# Mutating a nanobody against glutaredoxin

The target is glutaredoxin from Actinomycetes: MSPIFRRTDRRTEKKAPQDRLVTLIGKPGCHLCDDARAVIERVCGELGATWEEKDITQDEELYRKYWEQIPVVLVDGAQHDFWRVAEDRLRRALTD

The starting nanobody, numbered sequentially along the chain: QVQLVESGGGLVQAGGSLRLSCAASGISLRYYDVGWYRQAPGKERELVAGILAGIDSTYYADSVKGRFTISRDNAKNTVYLQMNSLKPEDTAVYYCAAVLHSYRPALYWGQGTQVTVSS

Predicted complex (target, then binder):
Amino acid sequence: MSPIFRRTDRRTEKKAPQDRLVTLIGKPGCHLCDDARAVIERVCGELGATWEEKDITQDEELYRKYWEQIPVVLVDGAQHDFWRVAEDRLRRALTD
Amino acid sequence: QVQLVESGGGLVQAGGSLRLSCAASGISLRYYDVGWYRQAPGKERELVAGILAGIDSTYYADSVKGRFTISRDNAKNTVYLQMNSLKPEDTAVYYCAAVLHSYRPALYWGQGTQVTVSS
């Protein structure tokens, strides 16, 4: 057992950008969702990350959880940003 | 100045009906997603019904499905919650919230209206 990691014994698995998942949660007819999609498409395309989109009108749990904040962006299932997506913040989240 | 004003609450016998109104001034609700929340004493606030702008897609919590109906009247700048087959468990303060998902996002809350359902 190596004590050289006692700063933290727990390790977060480092993921390459191509192993990361970006999820956009939105609704039809949402202009901010269109803007977020454009950013996600560009950043994920550049870095080789996978992305998906979910529609709150098709999922009652997503509706209940996120309707006030859409569009919501998740990175590997954790909330990263809402309403607006900054390209450089998303790029950093995927390359950290 | 933006206001959301809830009305239509009160005391009602179990099995009865109430219709809540959320009337807006200072904004046009046709562009807003609107939700009704409720909060009973000692409980967390919960979303009971919602209606999205444009497509008018609706959401209902499982506890109210089939009994509550949300609707929008853009001409009156008002959103309604029709509450039928009321139960004592529906007793709460009911709030409306309006959200605009535009380049200038906004969230407004009403002050609430009390609904009390007696046995």

Every statement about binding rests on a prediction, with structures and outcomes alike computed rather than measured.

## Trial 1: Leu107 to lysine

With lysine in place of Leu107 in CDR3, the nanobody is expected to be a stronger binder. The leucine has no steady partner, whereas the lysine forms a salt bridge with the target's Glu68, the likely source of the gain. Nearby, the binder's His101 takes over from Val99 in packing against Glu68 and adds a hydrogen bond to the backbone of target Ile70. This becomes the working design.

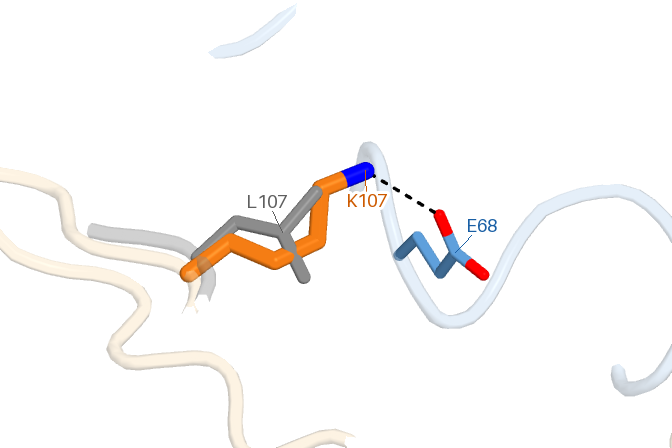
Lysine (orange) in place of Leu107 (gray), with the target's Glu68 in blue. These views use one predicted model apiece and draw its polar contacts as dashes; a bond that most other predictions lack is treated as absent in the text.

## Trial 2: Asp33 to arginine

Arginine in place of Asp33 in CDR1 makes the modelled interaction much weaker. The aspartate pairs with the target's Lys27 and rests against Trp67, while the mutant has no reliable pose. Presumably, exchanging a salt bridge for two neighbouring positive charges is too costly.

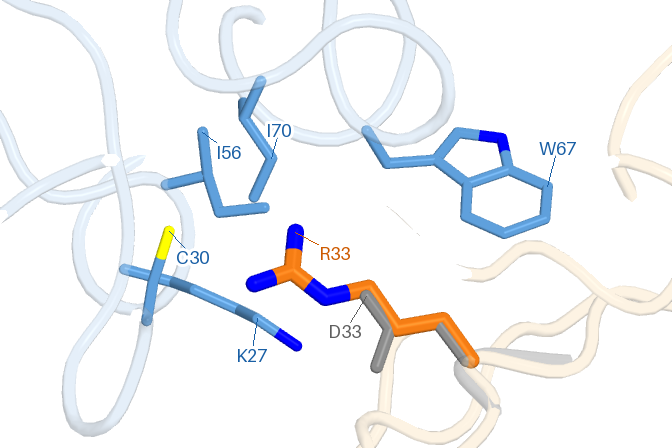
Arginine in place of Asp33, laid onto the earlier design's pose, with target residues including Lys27 and Trp67.

## Trial 3: Leu52 to phenylalanine

Phenylalanine in place of Leu52 in CDR2 is expected to give a much weaker binder. The leucine fits against the target's Lys27, Ile56 and Tyr63, and no convincing complex emerges with the replacement. Both side chains are hydrophobic, so the trouble may be the size and rigidity of the ring.

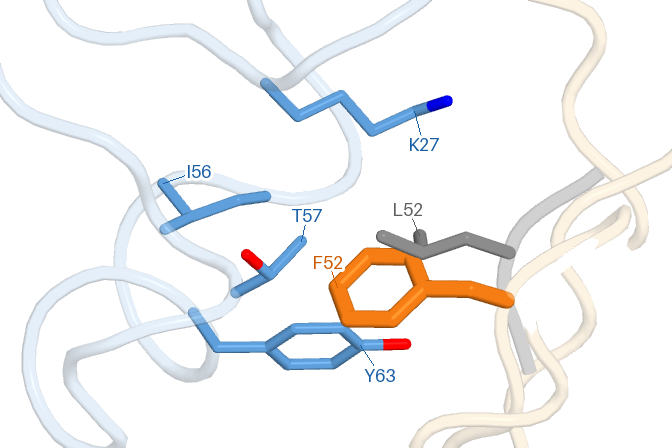
Phenylalanine in place of Leu52, with target Lys27, Ile56, Thr57 and Tyr63.

## Trial 4: Tyr59 to valine

The modelled interaction gets much weaker with valine in place of Tyr59 in CDR2. The tyrosine lies across Glu60, Tyr63 and Arg64 on a helical stretch of the target. Valine is probably too short to cover that surface, though the mutant's placement is too uncertain to inspect.

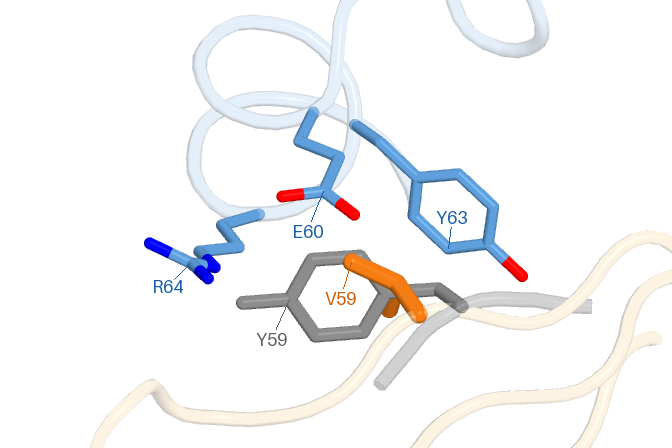
Valine in place of Tyr59, with target Glu60, Tyr63 and Arg64.

## Trial 5: Ile55 to phenylalanine

With phenylalanine in place of Ile55 in CDR2, the design is expected to be a weaker binder. Isoleucine touches the target's Pro28, but the ring finds no lasting contact, and the binder's Ser57 also loses target Thr57. New packing between binder Tyr103 and target Arg84 apparently fails to compensate.

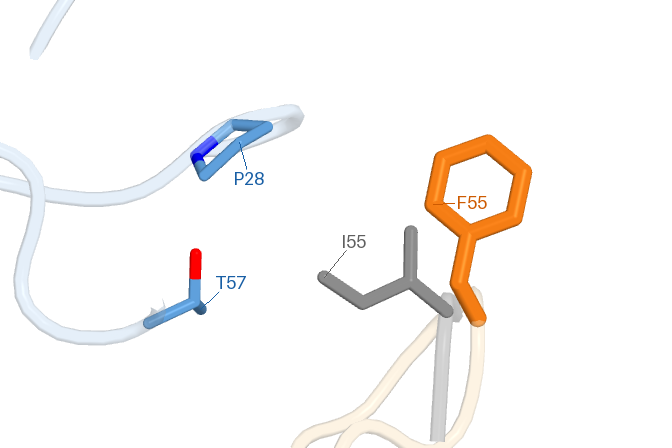
Phenylalanine in place of Ile55, with target Pro28 and Thr57.

## Trial 6: Asp33 to glycine

Glycine in place of Asp33 weakens the modelled interaction sharply. No side chain remains to meet the target's Lys27 or Trp67, and the nanobody cannot be placed with confidence. Since glycine brings neither bulk nor positive charge, this suggests that the aspartate itself is valuable, although a looser backbone could contribute.

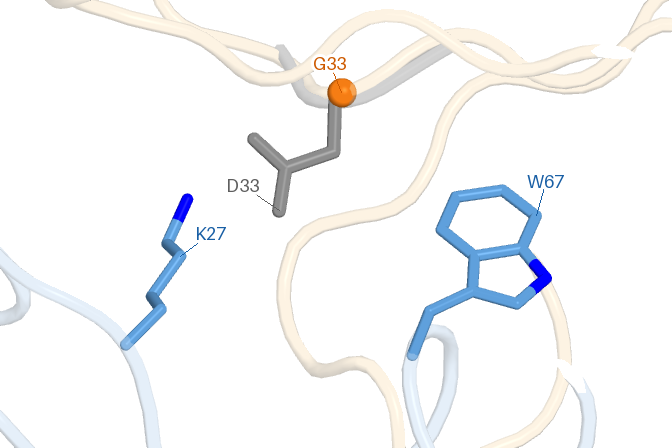
Glycine in place of Asp33, laid onto the earlier design's pose, with target Lys27 and Trp67.

## Trial 7: Tyr103 to valine

Valine in place of Tyr103 in CDR3 is expected to make a weaker binder. Tyrosine packs against the target's Leu32 and Asp35 and hydrogen-bonds to the latter. Valine keeps only the backbone hydrogen bond to target Arg84, so the lost side-chain contacts probably account for the decline.

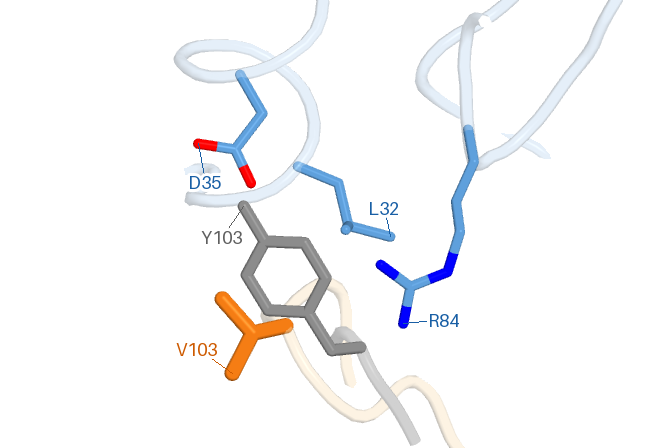
Valine in place of Tyr103, with target Leu32, Asp35 and Arg84.

## Trial 8: Tyr59 to histidine

With histidine in place of Tyr59, the modelled interaction gets far weaker. There is no trustworthy pose to read, but a flat ring alone seems insufficient. The target's Glu60, Tyr63 and Arg64 may need the broader, less polar face that tyrosine offers.

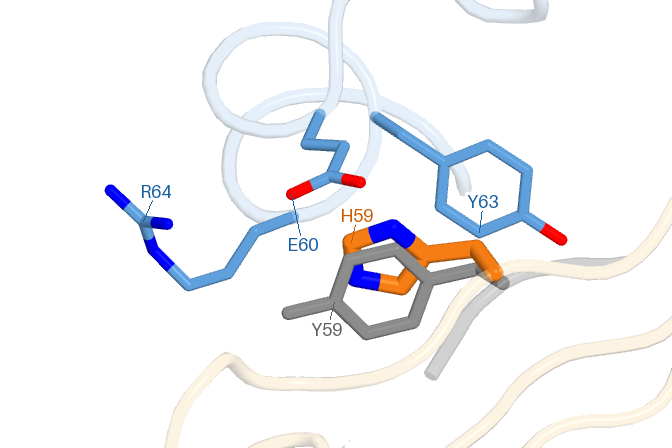
Histidine in place of Tyr59, with target Glu60, Tyr63 and Arg64.

## Trial 9: Asp33 to threonine

The design carrying threonine in place of Asp33 is expected to be a much weaker binder. Threonine is polar and close to aspartate in size, yet it cannot form a salt bridge with the target's Lys27, and the complex is again poorly defined. All three replacements lack the carboxylate, which points to the negative charge as the feature that matters.

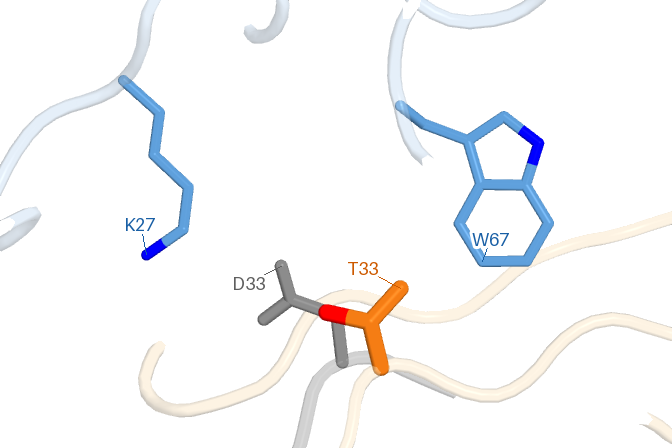
Threonine in place of Asp33, with target Lys27 and Trp67.

## Trial 10: Leu52 to asparagine

Asparagine in place of Leu52 leaves the modelled interaction much weaker. It still reaches the target's Tyr63 but loses Lys27 and Ile56, while its CDR2 neighbours Ile55 and Ser57 let go of target Pro28 and Thr57. A polar amide seems a poor substitute for leucine's hydrocarbon, despite the similar shape.

The contacts of CDR3 shift too. Its His101 picks up the target's Cys30 and His31, and its Pro105 meets Leu32, but its Tyr103 loses the hydrogen bond to Asp35.

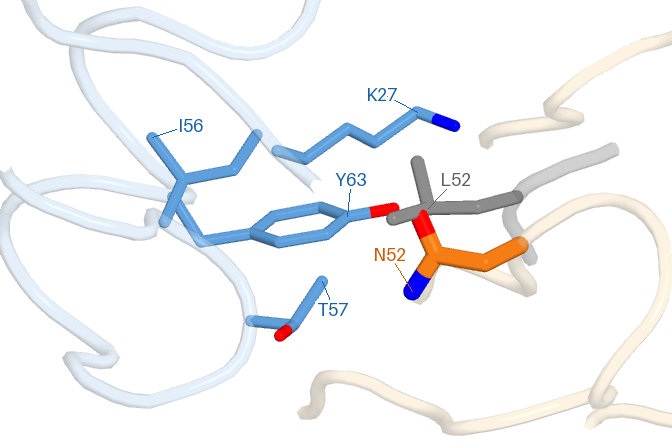
Asparagine in place of Leu52, with target Lys27, Ile56, Thr57 and Tyr63.

## Trial 11: Ala97 to leucine

With leucine in place of Ala97 at the start of CDR3, the modelled interaction gets stronger. Alanine only grazes the target's Trp67, whereas leucine packs against both Trp67 and Glu68, plausibly filling space that a methyl group leaves open. The binder's Tyr103 also gains packing against target Arg84. The mutation joins Lys107 in the working design.

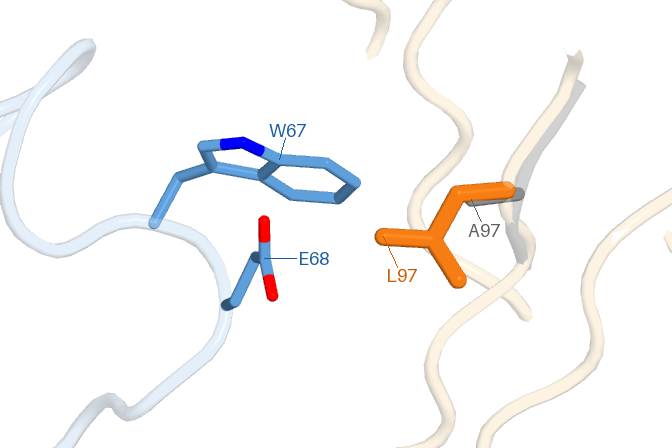
Leucine in place of Ala97, with target Trp67 and Glu68.

## Trial 12: Gly50 to valine

Valine in place of Gly50 in CDR2 is expected to give a stronger binder. Glycine scarcely reaches the target's Tyr63, while valine sits against both Tyr63 and Trp67, probably burying more of their aromatic surface.

The surrounding binder residues adjust: Ser57 gains backbone and side-chain hydrogen bonds to target Tyr63, Leu47 trades Tyr63 for Arg64, and Leu52 gives up Lys27 and Ile56. Some of the benefit may come from this resettling. Val50 is carried forward in the working design.

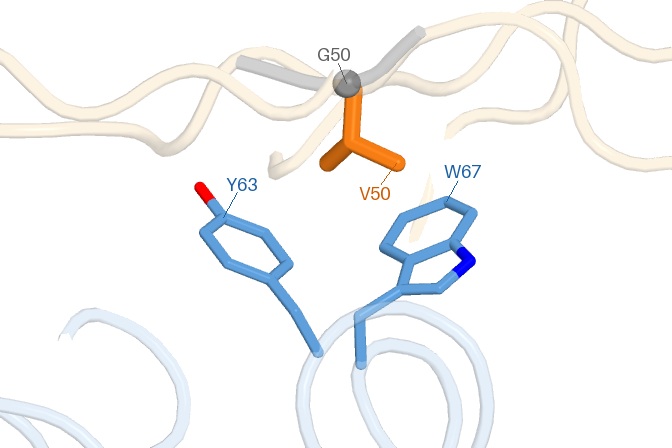
Valine in place of Gly50, with target Tyr63 and Trp67.

## Trial 13: Ser57 to glutamate

The modelled interaction gets much weaker with glutamate in place of Ser57 in CDR2. Serine touches the target's Thr57 and hydrogen-bonds to Tyr63, and the mutant settles into no dependable arrangement. Glutamate may be too long for this close approach, and its charge may be unwelcome near target Glu60.

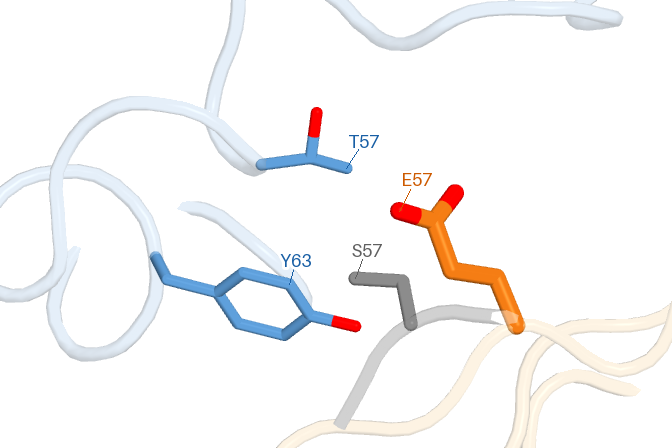
Glutamate in place of Ser57, with target Thr57 and Tyr63.

## Trial 14: Val50 to phenylalanine

With phenylalanine in place of Val50, the nanobody is expected to be a far weaker binder. Valine already contacts the target's Tyr63 and Trp67, and the larger residue yields no credible pose. Taken with the glycine result, this suggests a space that suits a small hydrophobic side chain and is overfilled by a ring.

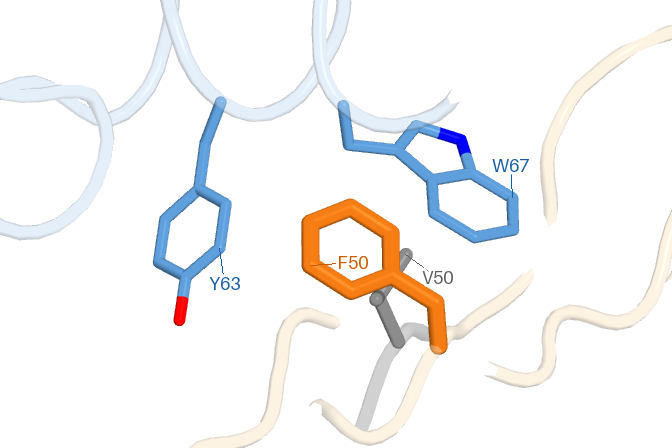
Phenylalanine in place of Val50, with target Tyr63 and Trp67.

## Trial 15: Leu52 to valine

Valine in place of Leu52 makes the modelled interaction much weaker. In the working design this leucine packs only against the target's Tyr63, so its contacts hardly explain why the mutant loses a well-defined pose altogether. With phenylalanine and asparagine also faring badly, the position appears sensitive to both shape and polarity.

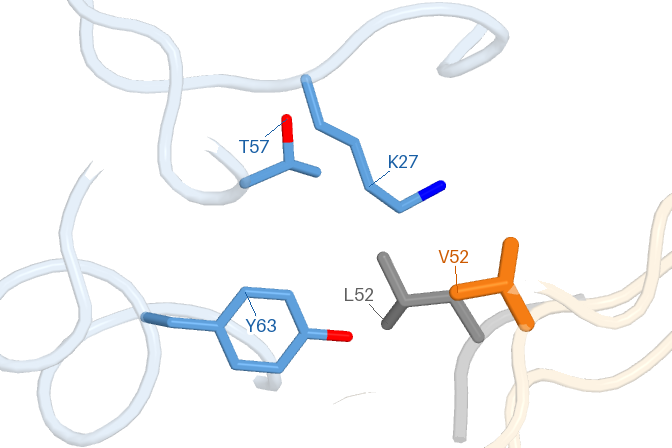
Valine in place of Leu52, with target Lys27, Thr57 and Tyr63.

## Trial 16: Ser102 to methionine

Methionine in place of Ser102 in CDR3 is expected to produce a weaker binder. Serine brushes the target's Leu32 and Trp83, and methionine makes equally faint contact with His31 and Leu32. The binder's His101 loses its packing against target Gln69, and Tyr103 loses Leu32 while gaining a backbone hydrogen bond to Arg84. The longer side chain seems to disturb its neighbours without finding a seat of its own.

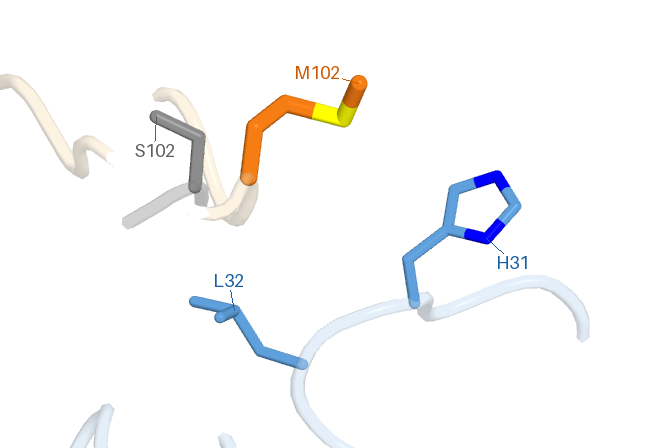
Methionine in place of Ser102, with target His31 and Leu32.

## The resulting design

The best design is the one from trial 12, with valine in place of Gly50, leucine in place of Ala97 and lysine in place of Leu107. Its interface is confidently predicted, and it is expected to be a much stronger binder than the starting nanobody.

Its sequence: QVQLVESGGGLVQAGGSLRLSCAASGISLRYYDVGWYRQAPGKERELVAVILAGIDSTYYADSVKGRFTISRDNAKNTVYLQMNSLKPEDTAVYYCLAVLHSYRPAKYWGQGTQVTVSS

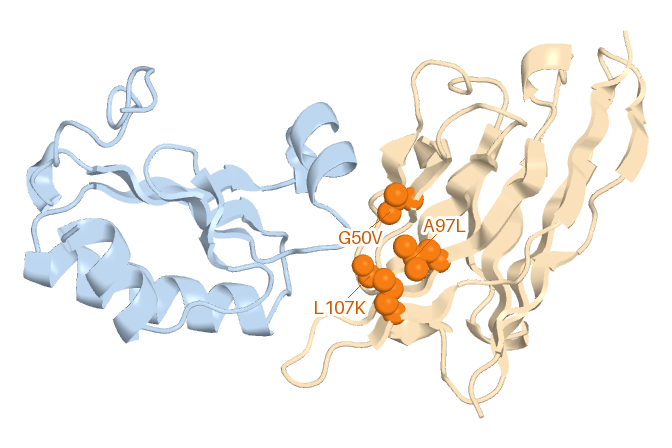
The whole final complex, with the target pale blue, the binder pale orange and the side chains that differ from the start as orange spheres.

## What this target wants from a binder

The predictions favor closely fitted hydrophobic packing around the target's Tyr63 and Trp67. On the binder, that means a compact valine at 50, leucines at 52 and 97, and the broad ring of Tyr59. Both packing gains come where a very small residue was already just within reach of these aromatics. Framework residues Tyr37 and Leu47 also contact Trp67, though no trial tests them.

Around this core, the predictions favor complementary charges and hydrogen bonds: binder Asp33 opposite target Lys27, Lys107 opposite Glu68, a small polar Ser57 beside Tyr63, and Tyr103 reaching Asp35.

They argue against removing the acid at 33, shrinking the tyrosines at 59 or 103, and making Leu52 shorter or polar. They also disfavor glutamate at 57, methionine at 102 and phenylalanine at 50, 52 or 55. Added bulk appears to help only where there is room for it and a target surface to lie against.